# Tuning a minibinder against phosphoheptose isomerase

The starting design is a 63-residue minibinder that rests two helices and an N-terminal loop against its target, phosphoheptose isomerase (GmhA, also called lpcA).

Target sequence: MGFDFDSFVDGYVADLSRALGTLSKRDLEALYKQVLVVIDGGGTVHFIGNGGSAATPSHSAGDWSKELGLPTLSHVDNISSLTAWANDTSYDNVFAGALSTWAKAGDLVVGYSGSGNSPNVLNGIAKAKELGCQTAAITGDYKGGAGGKLAAIVDVAIVCDTTSMERIEDLQLIINHIVKEAVKADRGLPSHS

Starting design: GYSPAQREENFQRRLARFERYNRWLKRNGDADEIAEVLRLIMAGLSPDQKREAQAVARAALAS

The predicted pose of the binder on its target:
Amino acid sequence: MGFDFDSFVDGYVADLSRALGTLSKRDLEALYKQVLVVIDGGGTVHFIGNGGSAATPSHSAGDWSKELGLPTLSHVDNISSLTAWANDTSYDNVFAGALSTWAKAGDLVVGYSGSGNSPNVLNGIAKAKELGCQTAAITGDYKGGAGGKLAAIVDVAIVCDTTSMERIEDLQLIINHIVKEAVKADRGLPSHS
Amino acid sequence: GYSPAQREENFQRRLARFERYNRWLKRNGDADEIAEVLRLIMAGLSPDQKREAQAVARAALAS
């Protein structure tokens, strides 16, 4: 039996659409409200993640900064910092290290991890809690793990209902766009001008 | 920020995720990891919230 590309595409889209449909509006609203708290407090949003879960951090740091005027940093993009922490201590410390310099009480730190068990993301969230930050995570149901340790420990978690790393990563970006556009709409800024 | 009611709601939702993860750990033979996750969730909690988190962990270990 050979590979059927059309059936593969149908399957991919169907699984993504199903997982998207299961996202909790209550959890999405909770994340959106965390962002409003940062805005009202004059704080910064911080994104952390690895691999494909670093793509949304990198993109959204630019997107939220530009579109919302909200200080938003990605700790995946400073290659000198990332590699120095990794080389001098361990890769497990790269986000905790960066956050120790940049994050302040009242900020929001969002962790992106398909498994929810990435050690450097967990350590970053632990540092965020020590600093008095709000915490959130966008994880997945990889191997049926209920969003991993990360989902258990953050203030707000969105656990994507799919075992596919690629579709979890797709949903991470979709979720960040939803929250960004909701913030624009709430503040009376045109979303589509 | 958050109102007292919103902070309590956020805590109860986090506690529910903690409880679900503990059930998963137990089903997978990893009940010994519940103590570590409890330590992680307890950072920054009030004394009352710590007692609630401990009770959830004890219930998972006892079941």

Binder helix 1 runs from the target's Arg26 and Asp27, past the stretch from Ala151 to Ala157, to a loop containing Gly144 and Gly145. Helix 2 lies beside the target's Lys149 and Ile153, and the N-terminal loop reaches target Gln34.

Each step makes one change to the working design, the best variant so far. All structures and outcomes here are computed predictions, and none has been confirmed by experiment.

## 1. R17D

Arg17, in binder helix 1, hydrogen-bonds to the target backbone at Ala151, Val154 and Asp155 and rests against Ala157. With aspartate in its place, the design ranks far worse.

The variant has no reliably predicted placement on the target, so its contacts cannot be read. A short, negative side chain probably cannot replace a long one that donates hydrogen bonds to backbone carbonyls. Arg17 stays.

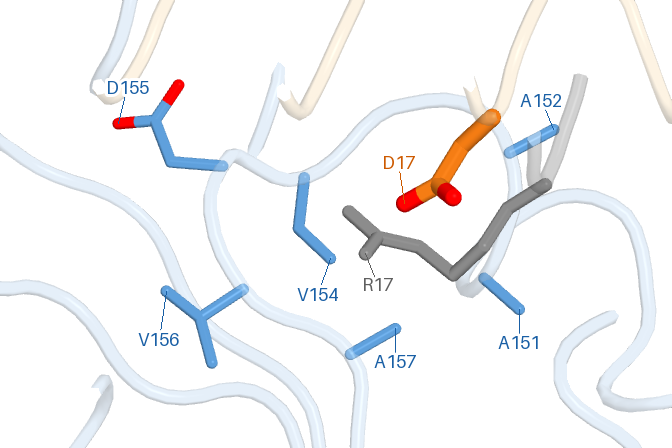
R17D beside target Ala151 and Val154 to Ala157, with the old side chain in gray, the new one in orange and target residues in blue. Here and below, any dashes link polar atoms that lie close in one sampled model; a bond that most other predictions lack is treated as absent in the text.

## 2. I41A

Ile41, in binder helix 2, only grazes the target's Lys129, Ala152 and Ile153. Trimming it to alanine improves the modelled interface greatly.

Ala41 makes a backbone hydrogen bond to target Lys129, as does binder Ala43. Binder Val37 now meets target Lys149, although binder Glu33 loses its salt bridge to that lysine. The branched isoleucine may have been holding the helix away from the surface. I41A enters the working design.

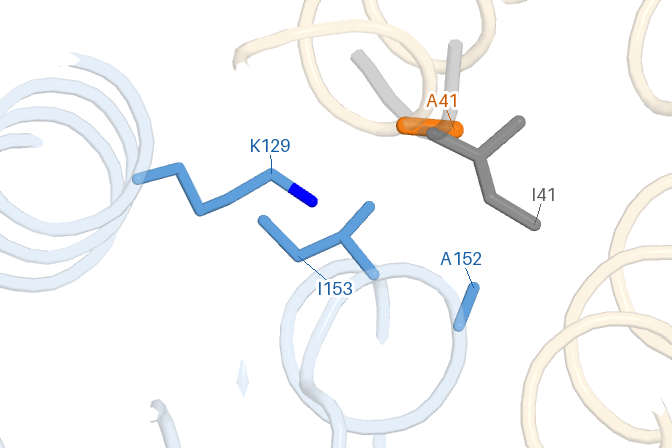
I41A with target Lys129, Ala152 and Ile153.

## 3. A43D

Ala43, in the loop after binder helix 2, leans on target Lys129 and makes a backbone hydrogen bond to it. An aspartate here ranks lower than the working design.

Asp43 keeps both contacts but forms no salt bridge with the lysine. The contacts alone do not explain the drop, though the carboxylate may be poorly placed near target Glu130. The change is set aside.

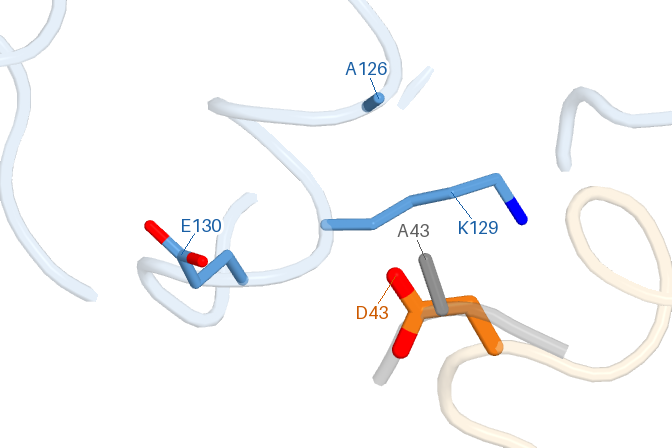
A43D with target Ala126, Lys129 and Glu130.

## 4. A43Y

The same alanine, lying against target Lys129, now becomes tyrosine. The ranking is essentially unchanged.

Tyr43 lies across target Lys129 and Glu130 but gives up the backbone hydrogen bond, so the gain and loss may cancel. The position evidently has room for a large side chain, which suggests that aspartate's difficulty is its charge. The working design keeps Ala43.

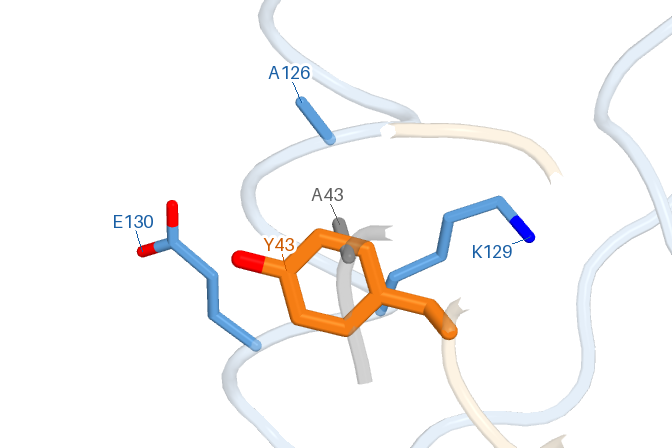
A43Y with target Ala126, Lys129 and Glu130.

## 5. W24K

Trp24, in binder helix 1, sits against target Gly145. Replacing it with lysine gives a design that ranks about the same.

Lys24 only brushes the target loop from Gly144 to Ala146. Elsewhere, binder Glu33 regains its salt bridge to target Lys149, and binder Ala43 loses its hydrogen bond. Despite its size, the indole ring seems to contribute little at this edge of the site. Trp24 is retained.

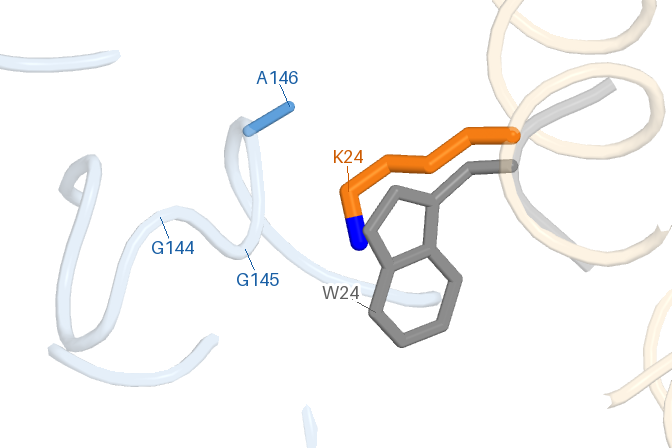
W24K with target Gly144, Gly145 and Ala146.

## 6. R13H

Arg13, in binder helix 1, forms a salt bridge with target Asp27 while pressing against the like-charged target Arg26. With histidine here, the design holds level.

His13 still touches Arg26 and now hydrogen-bonds to it, but the salt bridge is gone. Removing the positive charge plausibly removes an attraction and a repulsion together, with little net effect. Arg13 remains.

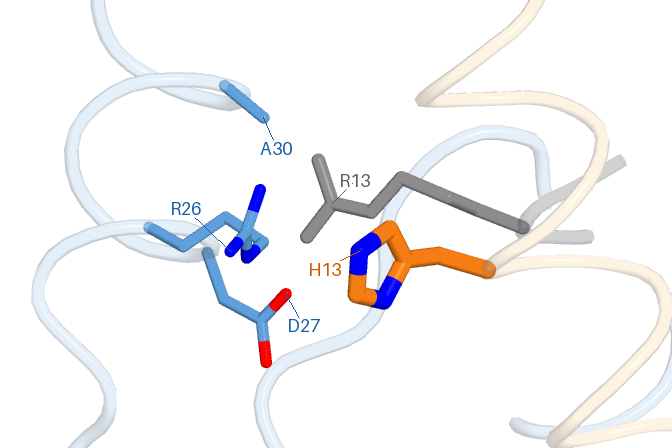
R13H with target Arg26, Asp27 and Ala30.

## 7. A16P

Ala16, in binder helix 1, has no consistent contact with the target. The proline variant outperforms the working design in silico.

Pro16 has no consistent contact either, but other residues shift. Binder Tyr2 gains packing with target Gly106 and Gln134, and binder Gln6 with target Val37. The salt bridge from binder Glu9 to target Arg26 disappears, as does binder Ala43's hydrogen bond.

Proline lacks a backbone NH and often bends or destabilizes a helix. It may alter how helix 1 lies here, though the contacts do not establish a cause. A16P is carried forward with I41A.

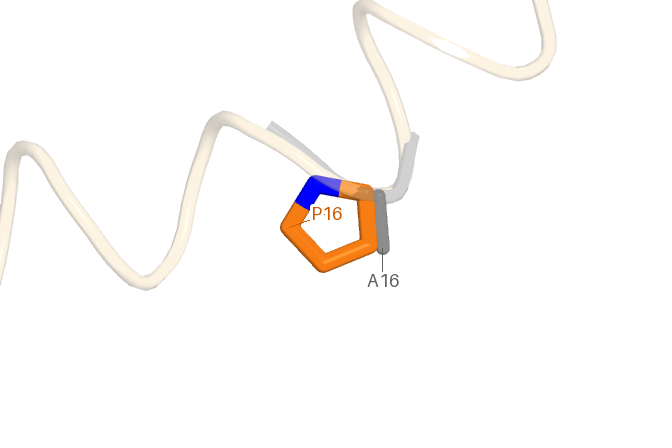
A16P, with no target residue near enough to be drawn.

## 8. N10Q

Asn10, in binder helix 1, touches target Asp155 and hydrogen-bonds to it. When it is lengthened to glutamine, the modelled interface deteriorates.

Gln10 still touches Asp155 but loses the hydrogen bond. Binder Tyr2 picks up a bond to that aspartate, while binder Leu40 loses a backbone bond to target Lys129. The extra methylene probably carries the amide past its best bonding position. Asn10 stays.

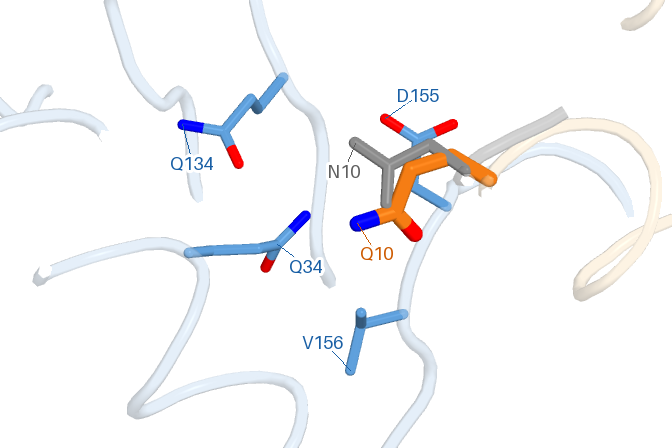
N10Q with target Gln34, Gln134, Asp155 and Val156.

## 9. Y21I

Tyr21, in binder helix 1, covers the target's Gly145, Gly148, Lys149 and Ala152. Changing it to isoleucine sends the design far lower in the ranking.

Ile21 reaches only Gly148 and Ala152, and contacts near the binder's N-terminus rearrange. Glycine and alanine leave a shallow surface that a flat ring can cover well, and isoleucine, although hydrophobic, likely has neither the shape nor the reach. Tyr21 is kept.

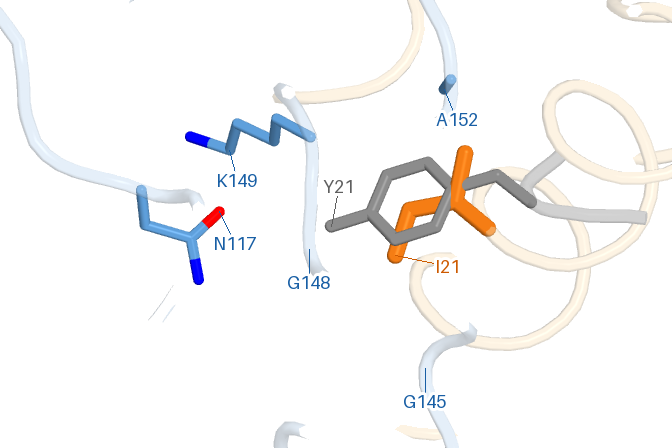
Y21I with target Gly145, Gly148, Lys149 and Ala152.

## 10. A41W

Binder Ala41, with its backbone hydrogen bond to target Lys129, is changed to tryptophan. This variant underperforms in silico by a wide margin.

Trp41 keeps the bond and adds packing against target Ala152 and Ile153. Farther away, however, binder Tyr2 and Gln6 lose contact with target Val37. Since isoleucine also ranks far below alanine, bulk here probably disturbs the seating of the whole binder, whatever it adds locally. Ala41 remains.

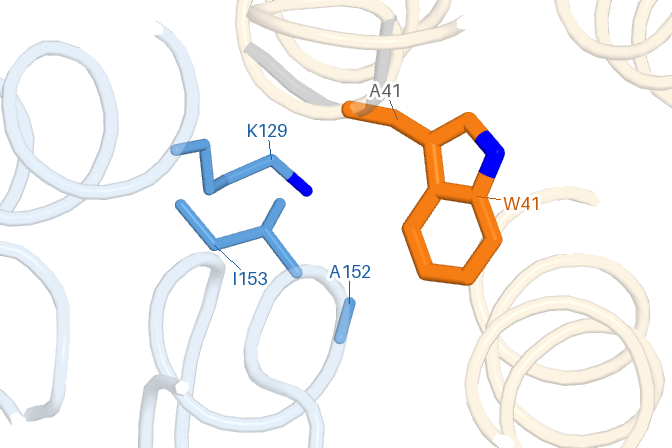
A41W with target Lys129, Ala152 and Ile153.

## 11. Y2L

Tyr2, in the binder's N-terminal loop, nestles against target Val37, Gly106 and Gln134. Leucine in its place leaves the ranking about where it is.

Leu2 holds on to Gly106 and Gln134 but not Val37. The hydrogen bonds from binder Arg7 to target Gly132 and from binder Asn10 to target Asp155 drop out, while binder Arg13 gains contact with Asp155. An aromatic ring appears to be optional here. The working design keeps Tyr2.

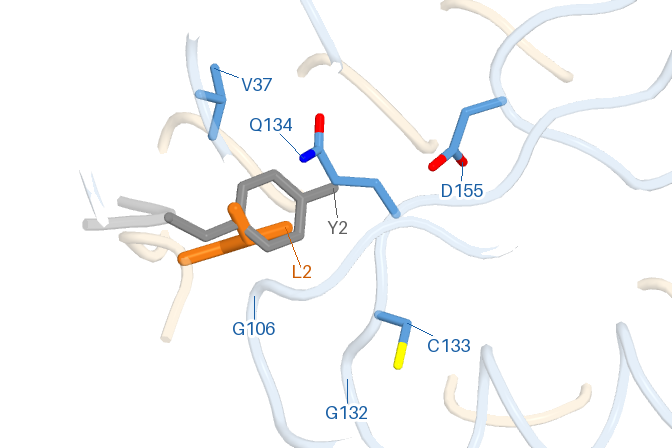
Y2L with target Val37, Gly106 and Gln134.

## 12. Y2F

The same tyrosine, against target Val37, Gly106 and Gln134, now loses only its hydroxyl to become phenylalanine. The design ranks worse.

Phe2 keeps Gly106 and Gln134 but trades Val37 for target Gly132 and Cys133, and binder Arg7 loses its bond to the Gly132 backbone. Leucine also lacks the hydroxyl and loses those contacts, yet holds level, so these losses are not a sufficient explanation. The ring's shifted position may matter. Tyr2 stays.

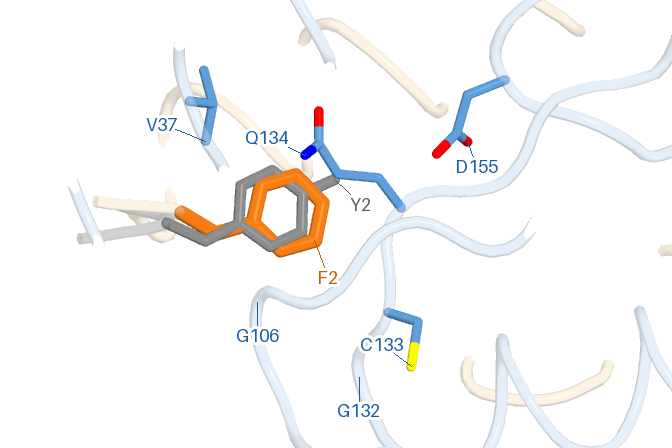
Y2F with target Val37, Gly106 and Gly132 to Gln134.

## 13. R17V

Binder Arg17 still bonds to the target backbone at Ala151, Val154 and Asp155 and lies against Ala157. With valine substituted, the modelled interface deteriorates sharply.

Val17 makes only glancing contact with Ala151, and binder Asn10 loses its bond to target Asp155. A neutral replacement thus fares badly, as the acidic one does, which points to arginine's reach and hydrogen-bond donors as the important features. Arg17 is retained.

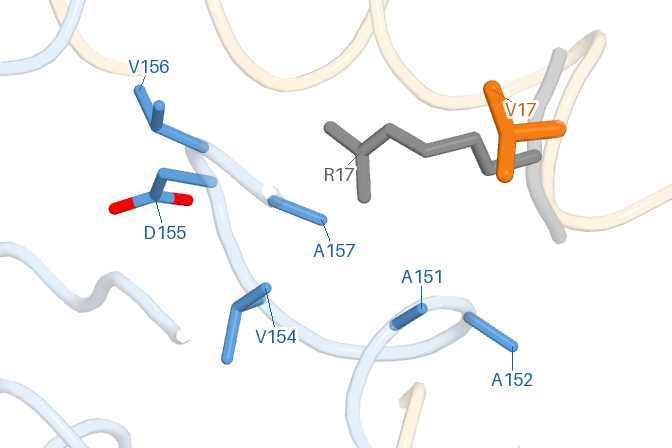
R17V with target Ala151, Ala152 and Val154 to Ala157.

## 14. R14M

Arg14, in binder helix 1, touches target Val154 and forms a salt bridge with Asp155, but it also sits near the target's positive Lys129. A methionine here ranks higher than the working design.

Met14 settles against target Ile153 and Val154. Binder Ala41 now reaches Ile153 too, and binder Glu33 recovers its salt bridge to target Lys149, although binder Gln6 and Leu40 give up contacts. Nonpolar packing and relief from charge repulsion probably outweigh the lost bridge to Asp155. R14M joins the working design.

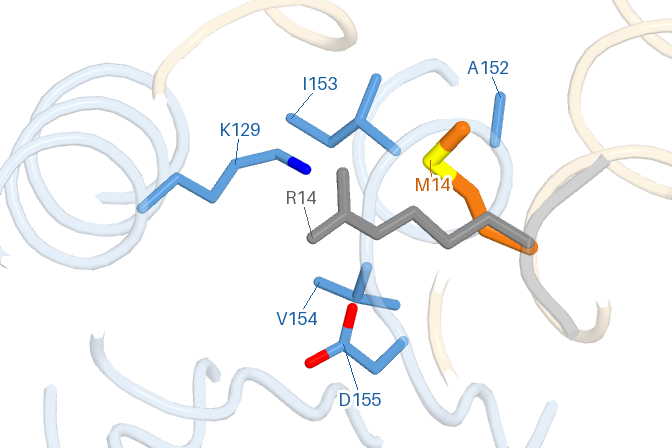
R14M with target Lys129, Ile153, Val154 and Asp155.

## 15. L40G

Leu40, in binder helix 2, fits against the target's Leu122 and Ile153. Changing it to glycine removes the side chain, and the variant underperforms in silico.

Gly40 scarcely reaches target Lys129 and Ile153. Binder Ala41 also loses its contact with Ile153, and binder Glu33 its salt bridge. Lost hydrophobic packing is the likely cause, and glycine may loosen the helix as well. Leu40 stays.

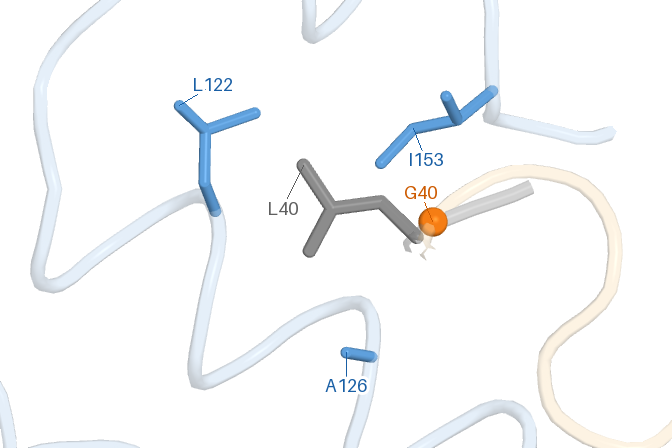
L40G with target Leu122, Ala126 and Ile153.

## The resulting design

The best design overall carries R14M, A16P and I41A. It ranks far better than the start, and its interface is predicted with confidence.

Final design: GYSPAQREENFQRMLPRFERYNRWLKRNGDADEIAEVLRLAMAGLSPDQKREAQAVARAALAS

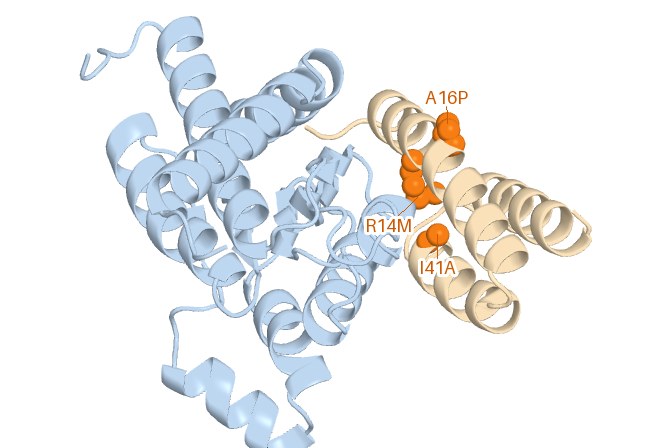
The final complex, with the target in pale blue, the binder in pale orange and the side chains changed by R14M, A16P and I41A as orange spheres.

## What this target wants from a binder

The predictions favor two anchors on binder helix 1. One is arginine at position 17, hydrogen-bonding to the target backbone at Ala151, Val154 and Asp155. The other is tyrosine at position 21, spread over target Gly148, Lys149 and Ala152. Asparagine at position 10 adds a hydrogen bond to target Asp155 and ranks above the longer glutamine.

Around target Ile153, the predictions favor nonpolar side chains of well-matched size: methionine at binder position 14, leucine at 40 and a small alanine at 41. Proline at 16 is also favored, apparently indirectly, so that preference may not transfer to other binders. Binder Glu33 and Glu36 pair with target Lys149 in the final model, but no step tests them.

The edges are more permissive, accepting leucine at binder position 2, histidine at 13, lysine at 24 or tyrosine at 43. The changes to avoid, as modelled, are a short side chain at 17, isoleucine at 21 and bulk at 41, followed by phenylalanine at 2, glutamine at 10, glycine at 40 and aspartate at 43.